Our target is a transcriptional regulator from Clostridium, or possibly one domain of it, and our binder is an 84-residue minibinder.

The target sequence: MIKKILAMLNDGMDFSDKAIARELGLNEEVVRDYKFKLEAGGYIKKEDSDCNISCGEGKKCSCCSASLMPTIVKWSLTEKGKNAINL

The starting binder: SSPEVRRLMEELRRVLPLPYDILMESIMEKRERYGPSVSMYRVMLEVVSKWEKNLIKEGPETPFNRRLISILRRMRRALERILN

Predicted structure:
Amino acid sequence: MIKKILAMLNDGMDFSDKAIARELGLNEEVVRDYKFKLEAGGYIKKEDSDCNISCGEGKKCSCCSASLMPTIVKWSLTEKGKNAINL
Amino acid sequence: SSPEVRRLMEELRRVLPLPYDILMESIMEKRERYGPSVSMYRVMLEVVSKWEKNLIKEGPETPFNRRLISILRRMRRALERILN
């Protein structure tokens, strides 16, 4: 189960809670718990939410103010995660 | 089954549940690939040894990683005694 979640991310599949839950036949709450533990263990990380850099275009940083909770959360696999897949 | 290996697996499960799950999944995956003719202890040794080497290469940056390396190293040594 854990390695399948990591493989989905490694393959560039949709990594939303709903997508993982559907793909693996899990409850979304269980998926959120797995993702929390994987992040805490250093196997996955959120892509930097440097909305400030992305918002340098001249929107007066209003999107940066709203960026406290951007709607798009991207995840990436760490070296630790890549190594776990290949065990 | 070896009591020492069993105790170490139980320690890992208790202390580091996520690494325990990763270890068990990796062992079962590799056992399925190799089939029943290969000793479970040989499969475990391969996984544990590879993981220990990976973590040493990355460096024990955290107490979490240091603890994991310690358990894996003890497992490797116990498995080597069984197989040698």
């Amino acid at each position: 189960m854990i390695k399948k979640i990591l493989a989905m991310l490694n393959d560039g599949m949709d990594f939303s809670d709903k997508a993982i839950a559907r793909e693996l036949g899990l409850n979304e709450e269980v998926v959120r718990d797995y993702k929390f533990k994987l992040e805490a263990g250093g196997y996955i990380k959120k892509e930097d939410s440097d909305c400030n850099i992305s918002c340098g275009e001249g929107k007066k940083c209003s999107c940066c103010s709203a960026s406290l909770m951007p709607t798009i959360v991207k995840w990436s696999l760490t070296e630790k995660g890549k190594n776990a897949i290949n065990l | 089954s070896s009591p020492e290996v069993r105790r170490l697996m139980e320690e890992l499960r208790r202390v580091l549940p996520l690494p325990y799950d990763i270890l068990m999944e990796s062992i079962m995956e590799k056992r399925e690939r190799y089939g029943p003719s290969v000793s479970m202890y040989r499969v475990m040794l391969e996984v544990v040894s590879k993981w220990e080497k990976n973590l040493i290469k990355e460096g024990p940056e955290t107490p979490f990683n240091r603890r994991l390396i310690s358990i894996l190293r003890r497992m490797r040594r116990a498995l080597e005694r069984i197989l040698n």

The site takes in the target's N-terminus, a middle stretch around K37 to Y43, and the C-terminal end. Facing it are the binder's second and third helices and part of its fourth. Every structure and binding outcome here is a computational prediction, not a measured result.

## Design 1: D21S+W51F

Against the starting binder, D21S+W51F likely wins on predicted binding. Binder position 21, in helix 2, only grazes target I2 before and after. In helix 3, the new phenylalanine rests on target L87 as the tryptophan did. A smaller ring may suit that leucine, but the contacts don't explain the gain, and we can't credit either mutation alone. Both carry forward into the current lead.

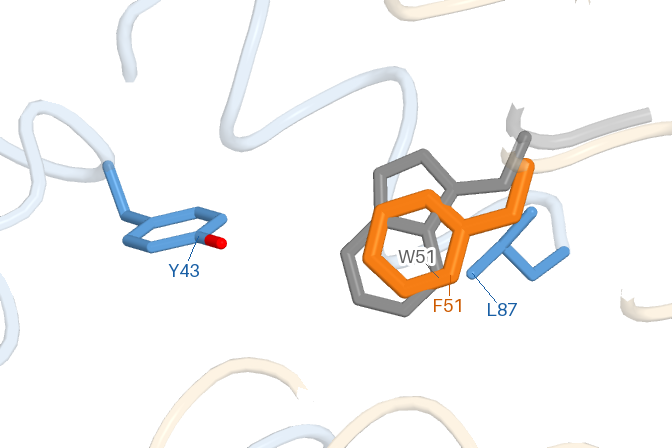
W51F beside target Y43 and L87, with the old side chain gray, the new one orange and target residues blue. Only one of the repeated predictions is pictured each time, with dashes for its possible hydrogen bonds; the text counts only contacts that most of the models share.

## Design 2: S26F

With S26F, the binder is predicted to bind the target far less avidly. The serine, in helix 2, hydrogen-bonds to target K3 and sits against L87. With phenylalanine, the model finds no reliable way to dock the binder. The ring cannot make that hydrogen bond and is probably too bulky for the space.

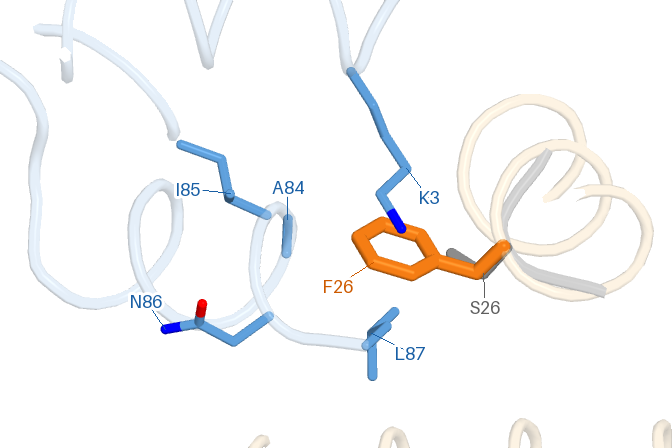
S26F laid onto the earlier design's pose, near target K3 and A84 to L87.

## Design 3: E25R+E58D

If you make E25R+E58D, predicted binding drops sharply. Binder E25, in helix 2, hydrogen-bonds to the backbone of target M1, I2 and K3. Binder E58, in helix 3, lies against target K80 and hydrogen-bonds to N83. The variant has no convincing docked arrangement. Arginine seems a poor partner for backbone NH groups that suit a carboxylate, though the shorter aspartate could also contribute.

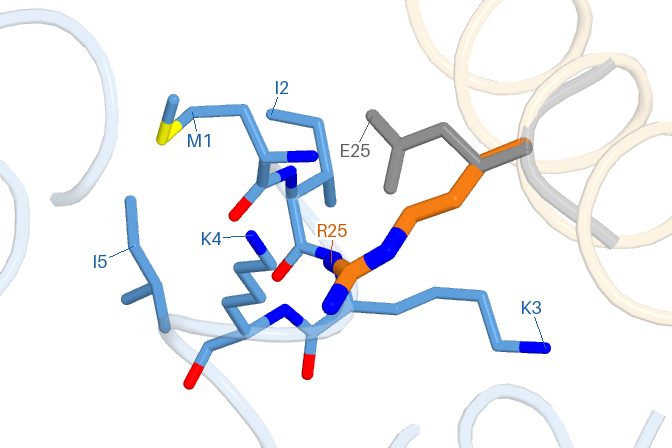
E25R laid onto the earlier design's pose, beside target M1 to I5.

## Design 4: E29I

For E29I, the predicted binding outlook is strongly negative. Binder E29, in helix 2, forms a salt bridge with target K3. Isoleucine still touches that lysine, but the charge pairing is gone and the binder shifts position. Nonpolar contact apparently cannot stand in for the charge.

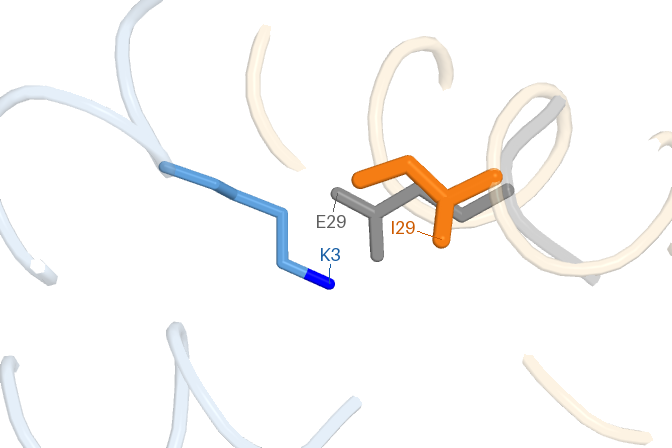
E29I next to target K3.

## Design 5: E25Y+F51W

With E25Y+F51W in place, modelled binding is much weaker than for the current lead. The mutations replace the glutamate holding the target's N-terminal backbone and return tryptophan to the position facing L87. No dependable complex emerges. Since the starting binder docks with tryptophan, suspicion falls on the tyrosine.

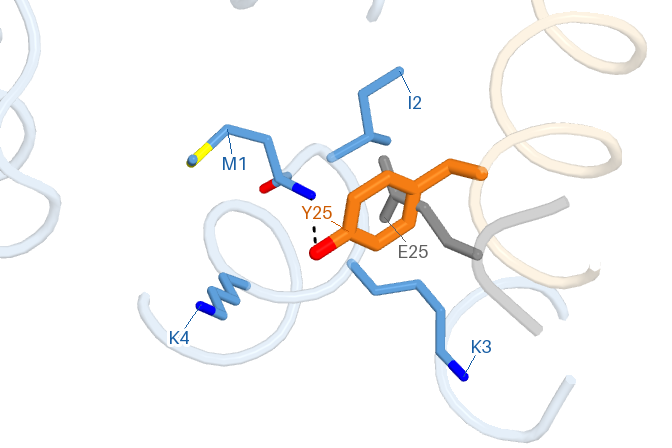
E25Y near target M1 to K4.

## Design 6: K57E+F64Y

Against the current lead, K57E+F64Y likely ties on computed binding. Binder position 57, in helix 3, has no lasting target contact with either charge. In helix 4, F64 just brushes target K80, whereas tyrosine settles against G41, and binder E58 adds packing against target N83. These new contacts bring no net predicted gain, so we keep neither mutation.

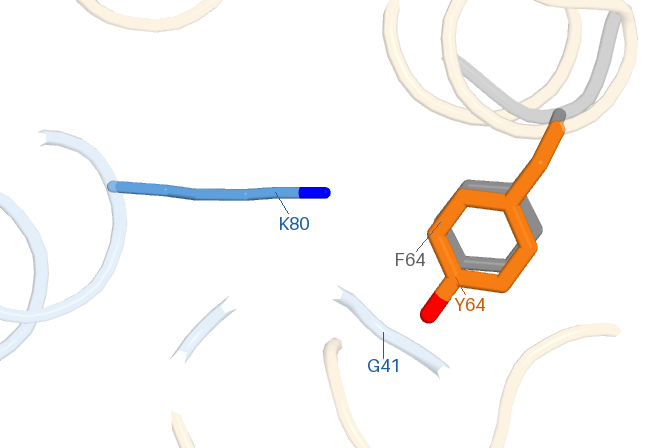
F64Y with target G41 and K80.

## Design 7: E25Y

With E25Y alone, the binder is expected to bind far less avidly. Again the model cannot place it with confidence, so this mutation is enough to account for design 5. Tyrosine's hydroxyl can hydrogen-bond, but a bulky, neutral ring probably cannot gather the backbone of target M1, I2 and K3 as a carboxylate does.

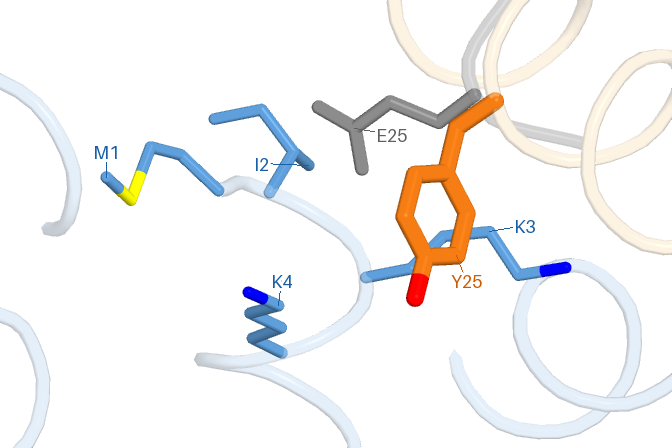
E25Y beside target M1 to K4.

## Design 8: E25L+F51M

Make E25L+F51M, and computed binding falls steeply, with no trustworthy pose. Leucine has no side-chain atoms that can hydrogen-bond to the target's N-terminus, while methionine replaces the ring against target L87 with a flexible chain. Losing E25 could be sufficient, so we learn little about methionine.

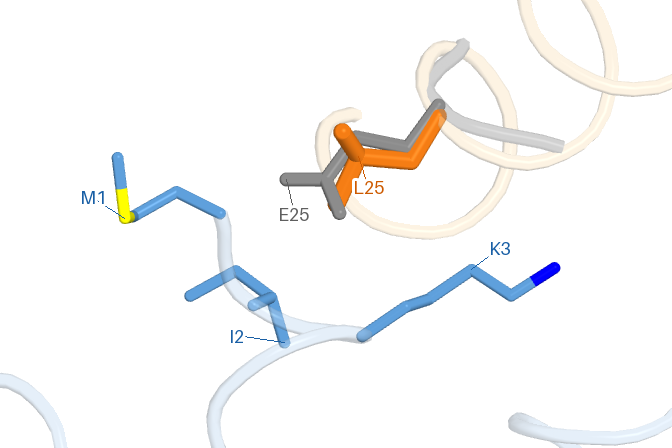
E25L laid onto the earlier design's pose, beside target M1, I2 and K3.

## Design 9: F51S

The outlook for F51S is a large predicted loss of binding. Phenylalanine covers target L87, and with serine the binder no longer docks convincingly. Both aromatic residues support a complex here, so the position probably needs hydrophobic bulk, whether to cover that leucine or to support the binder's own helices.

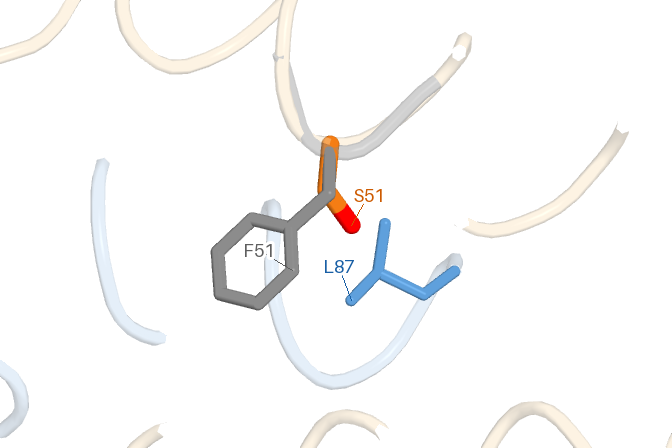
F51S laid onto the earlier design's pose, facing target L87.

## Design 10: E25K+E29D

With E25K+E29D in place, predicted binding is far weaker than for the current lead, and the pose is unresolved. Lysine puts a positive charge where E25 met the target's N-terminal backbone, next to target K3. Aspartate keeps the charge of E29 but may fall short of K3. We can't separate the two effects.

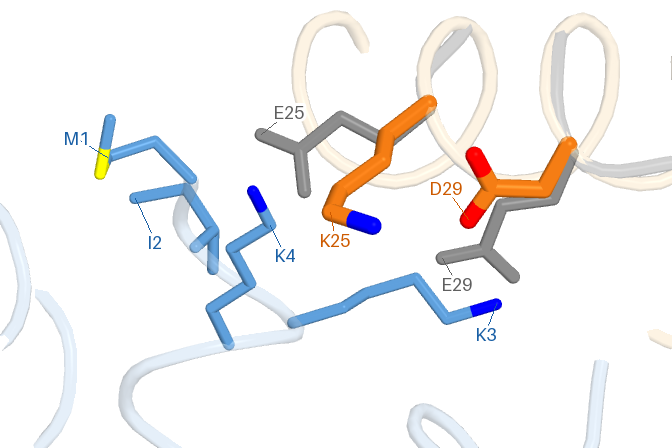
E25K+E29D laid onto the earlier design's pose, near target M1 to K4.

## Design 11: K30E

Against the current lead, K30E likely loses on modelled binding by a wide margin. Binder K30, in helix 2, makes only glancing contact with target L87, yet the variant has no credible pose. That contact doesn't explain the result. One possibility is that glutamate repels the target's nearby C-terminal carboxylate.

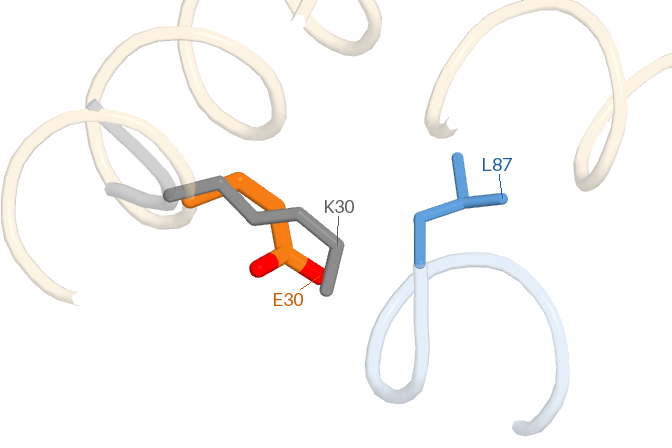
K30E laid onto the earlier design's pose, near target L87.

## Design 12: S26G+E29S

With S26G+E29S, the binder is predicted to bind less avidly. Glycine only skims target K3 and L87, and the new serine hardly reaches K3. Both the hydrogen bond and the salt bridge to that lysine disappear. The binder still docks, perhaps because small side chains crowd nothing, and the predicted loss is milder than with S26F or E29I.

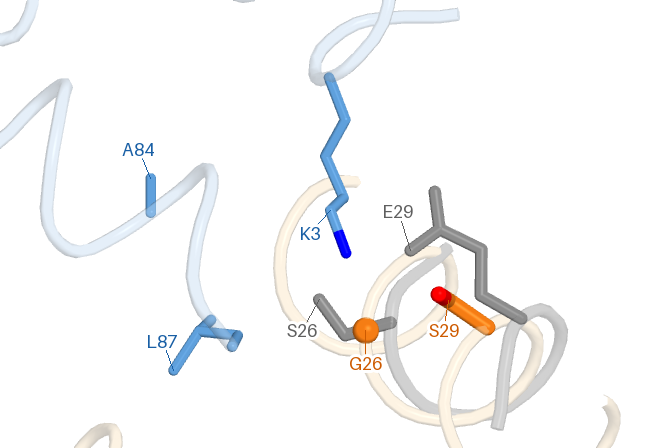
S26G+E29S with target K3, A84 and L87.

## Design 13: E58L

If you make E58L, predicted binding goes up. The glutamate lay against target K80 and hydrogen-bonded to N83. Leucine gives up that bond and nestles against E79 and K80. Those target residues are charged at their tips, but their stems are hydrocarbon, and covering them is plausibly worth more than an exposed hydrogen bond. E58L joins the current lead.

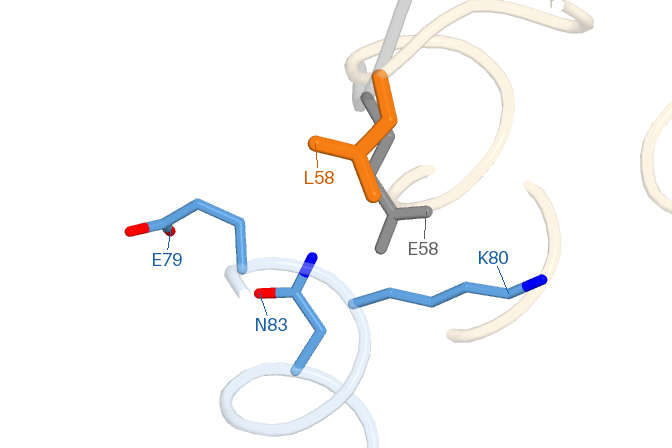
E58L among target E79, K80 and N83.

## Design 14: K30L+K50A

For K30L+K50A, the computed outlook is strongly negative, with no settled pose. Binder K30 only grazes target L87, while K50, in helix 3, lies along L87 and hydrogen-bonds to the backbone of N86. Alanine can make no such bond. However, design 11 shows that position 30 is sensitive too, so either mutation could be responsible.

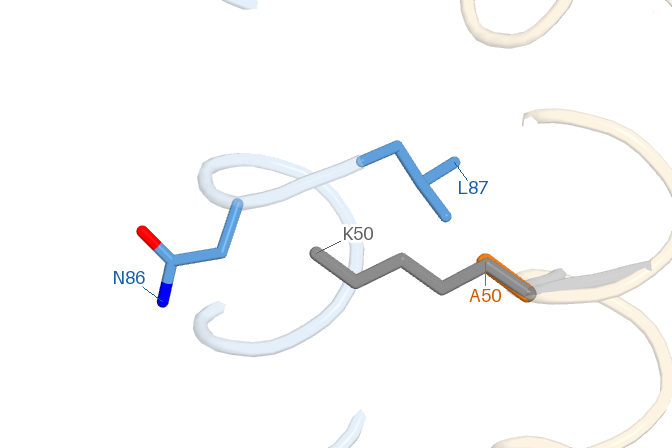
K50A laid onto the earlier design's pose, near target N86 and L87.

## Design 15: F64Q

With F64Q in place, modelled binding is stronger than for the current lead. In that lead, binder F64 rests on target G41, whereas glutamine only brushes A40. Predicted binding improves with less contact, so packing doesn't explain it. A polar side chain may simply suit this edge of the interface. F64Q carries forward.

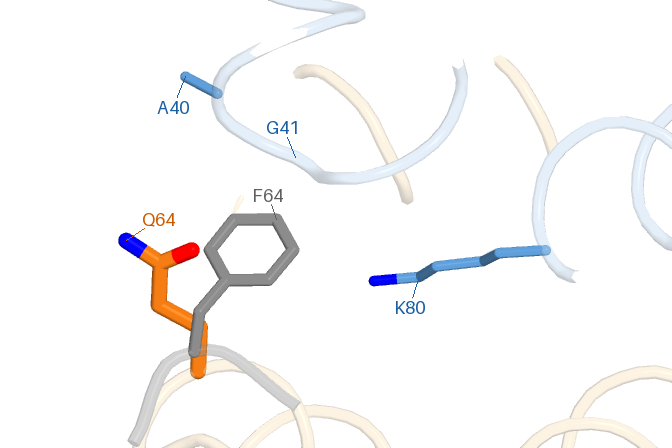
F64Q with target A40, G41 and K80.

## Design 16: L18I+L58N

Against the current lead, L18I+L58N likely loses on predicted binding. Binder L18, in helix 2, fits among target I2, K37, L38 and Y43, while isoleucine, branching closer to the backbone, keeps only K37 and Y43. Asparagine at 58 abandons target E79 and K80 and scarcely meets N83. Both mutations thin the nonpolar packing, and either may drive the loss.

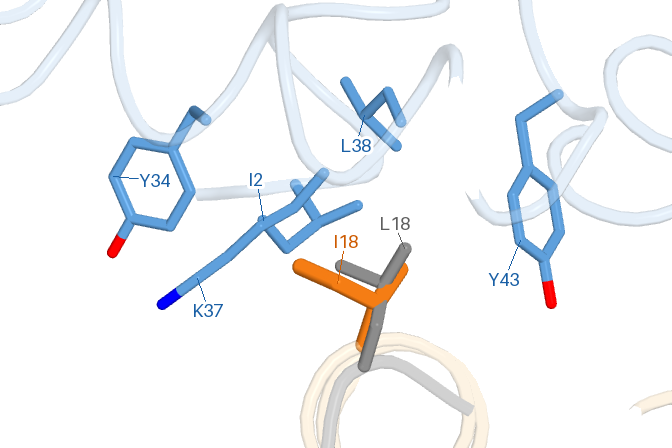
L18I amid target I2, Y34, K37, L38 and Y43.

## What this target wants

The best design is design 15, carrying D21S+W51F+E58L+F64Q. It is predicted to bind far better than the start, with a confidently modelled interface.

Its sequence: SSPEVRRLMEELRRVLPLPYSILMESIMEKRERYGPSVSMYRVMLEVVSKFEKNLIKLGPETPQNRRLISILRRMRRALERILN

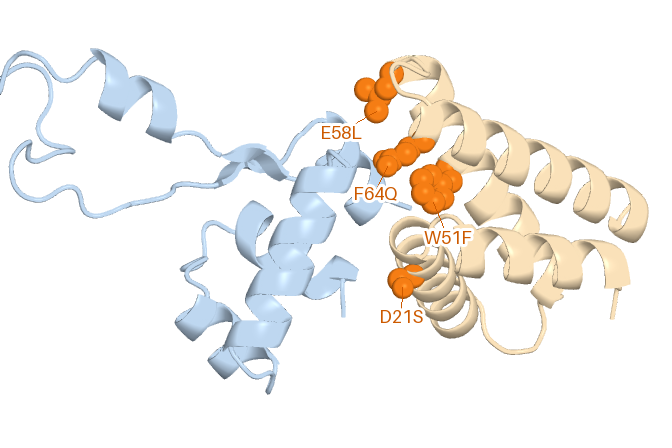
The whole final complex, with the target pale blue, the binder pale orange and side chains that differ from the start as orange spheres.

At the target's N-terminus, the predictions favor precise polar contacts: binder E25 for the backbone, a small hydrogen-bonding S26 for target K3, and E29 for the salt bridge to that same lysine.

Elsewhere they favor hydrophobic cover. Binder L18 and I22 lie against target I2 and Y43, an aromatic residue at 51 covers target L87, and L58 covers the stems of target E79 and K80. Binder K50 holds the target's C-terminal backbone, and glutamine is preferred at the peripheral position 64. Binder N54, L55 and N65 also contact target N83 or K80, though they go untested.

The predictions argue against replacing E25, crowding position 26, removing the charge at 29, putting a small polar residue at 51, or making position 30 acidic.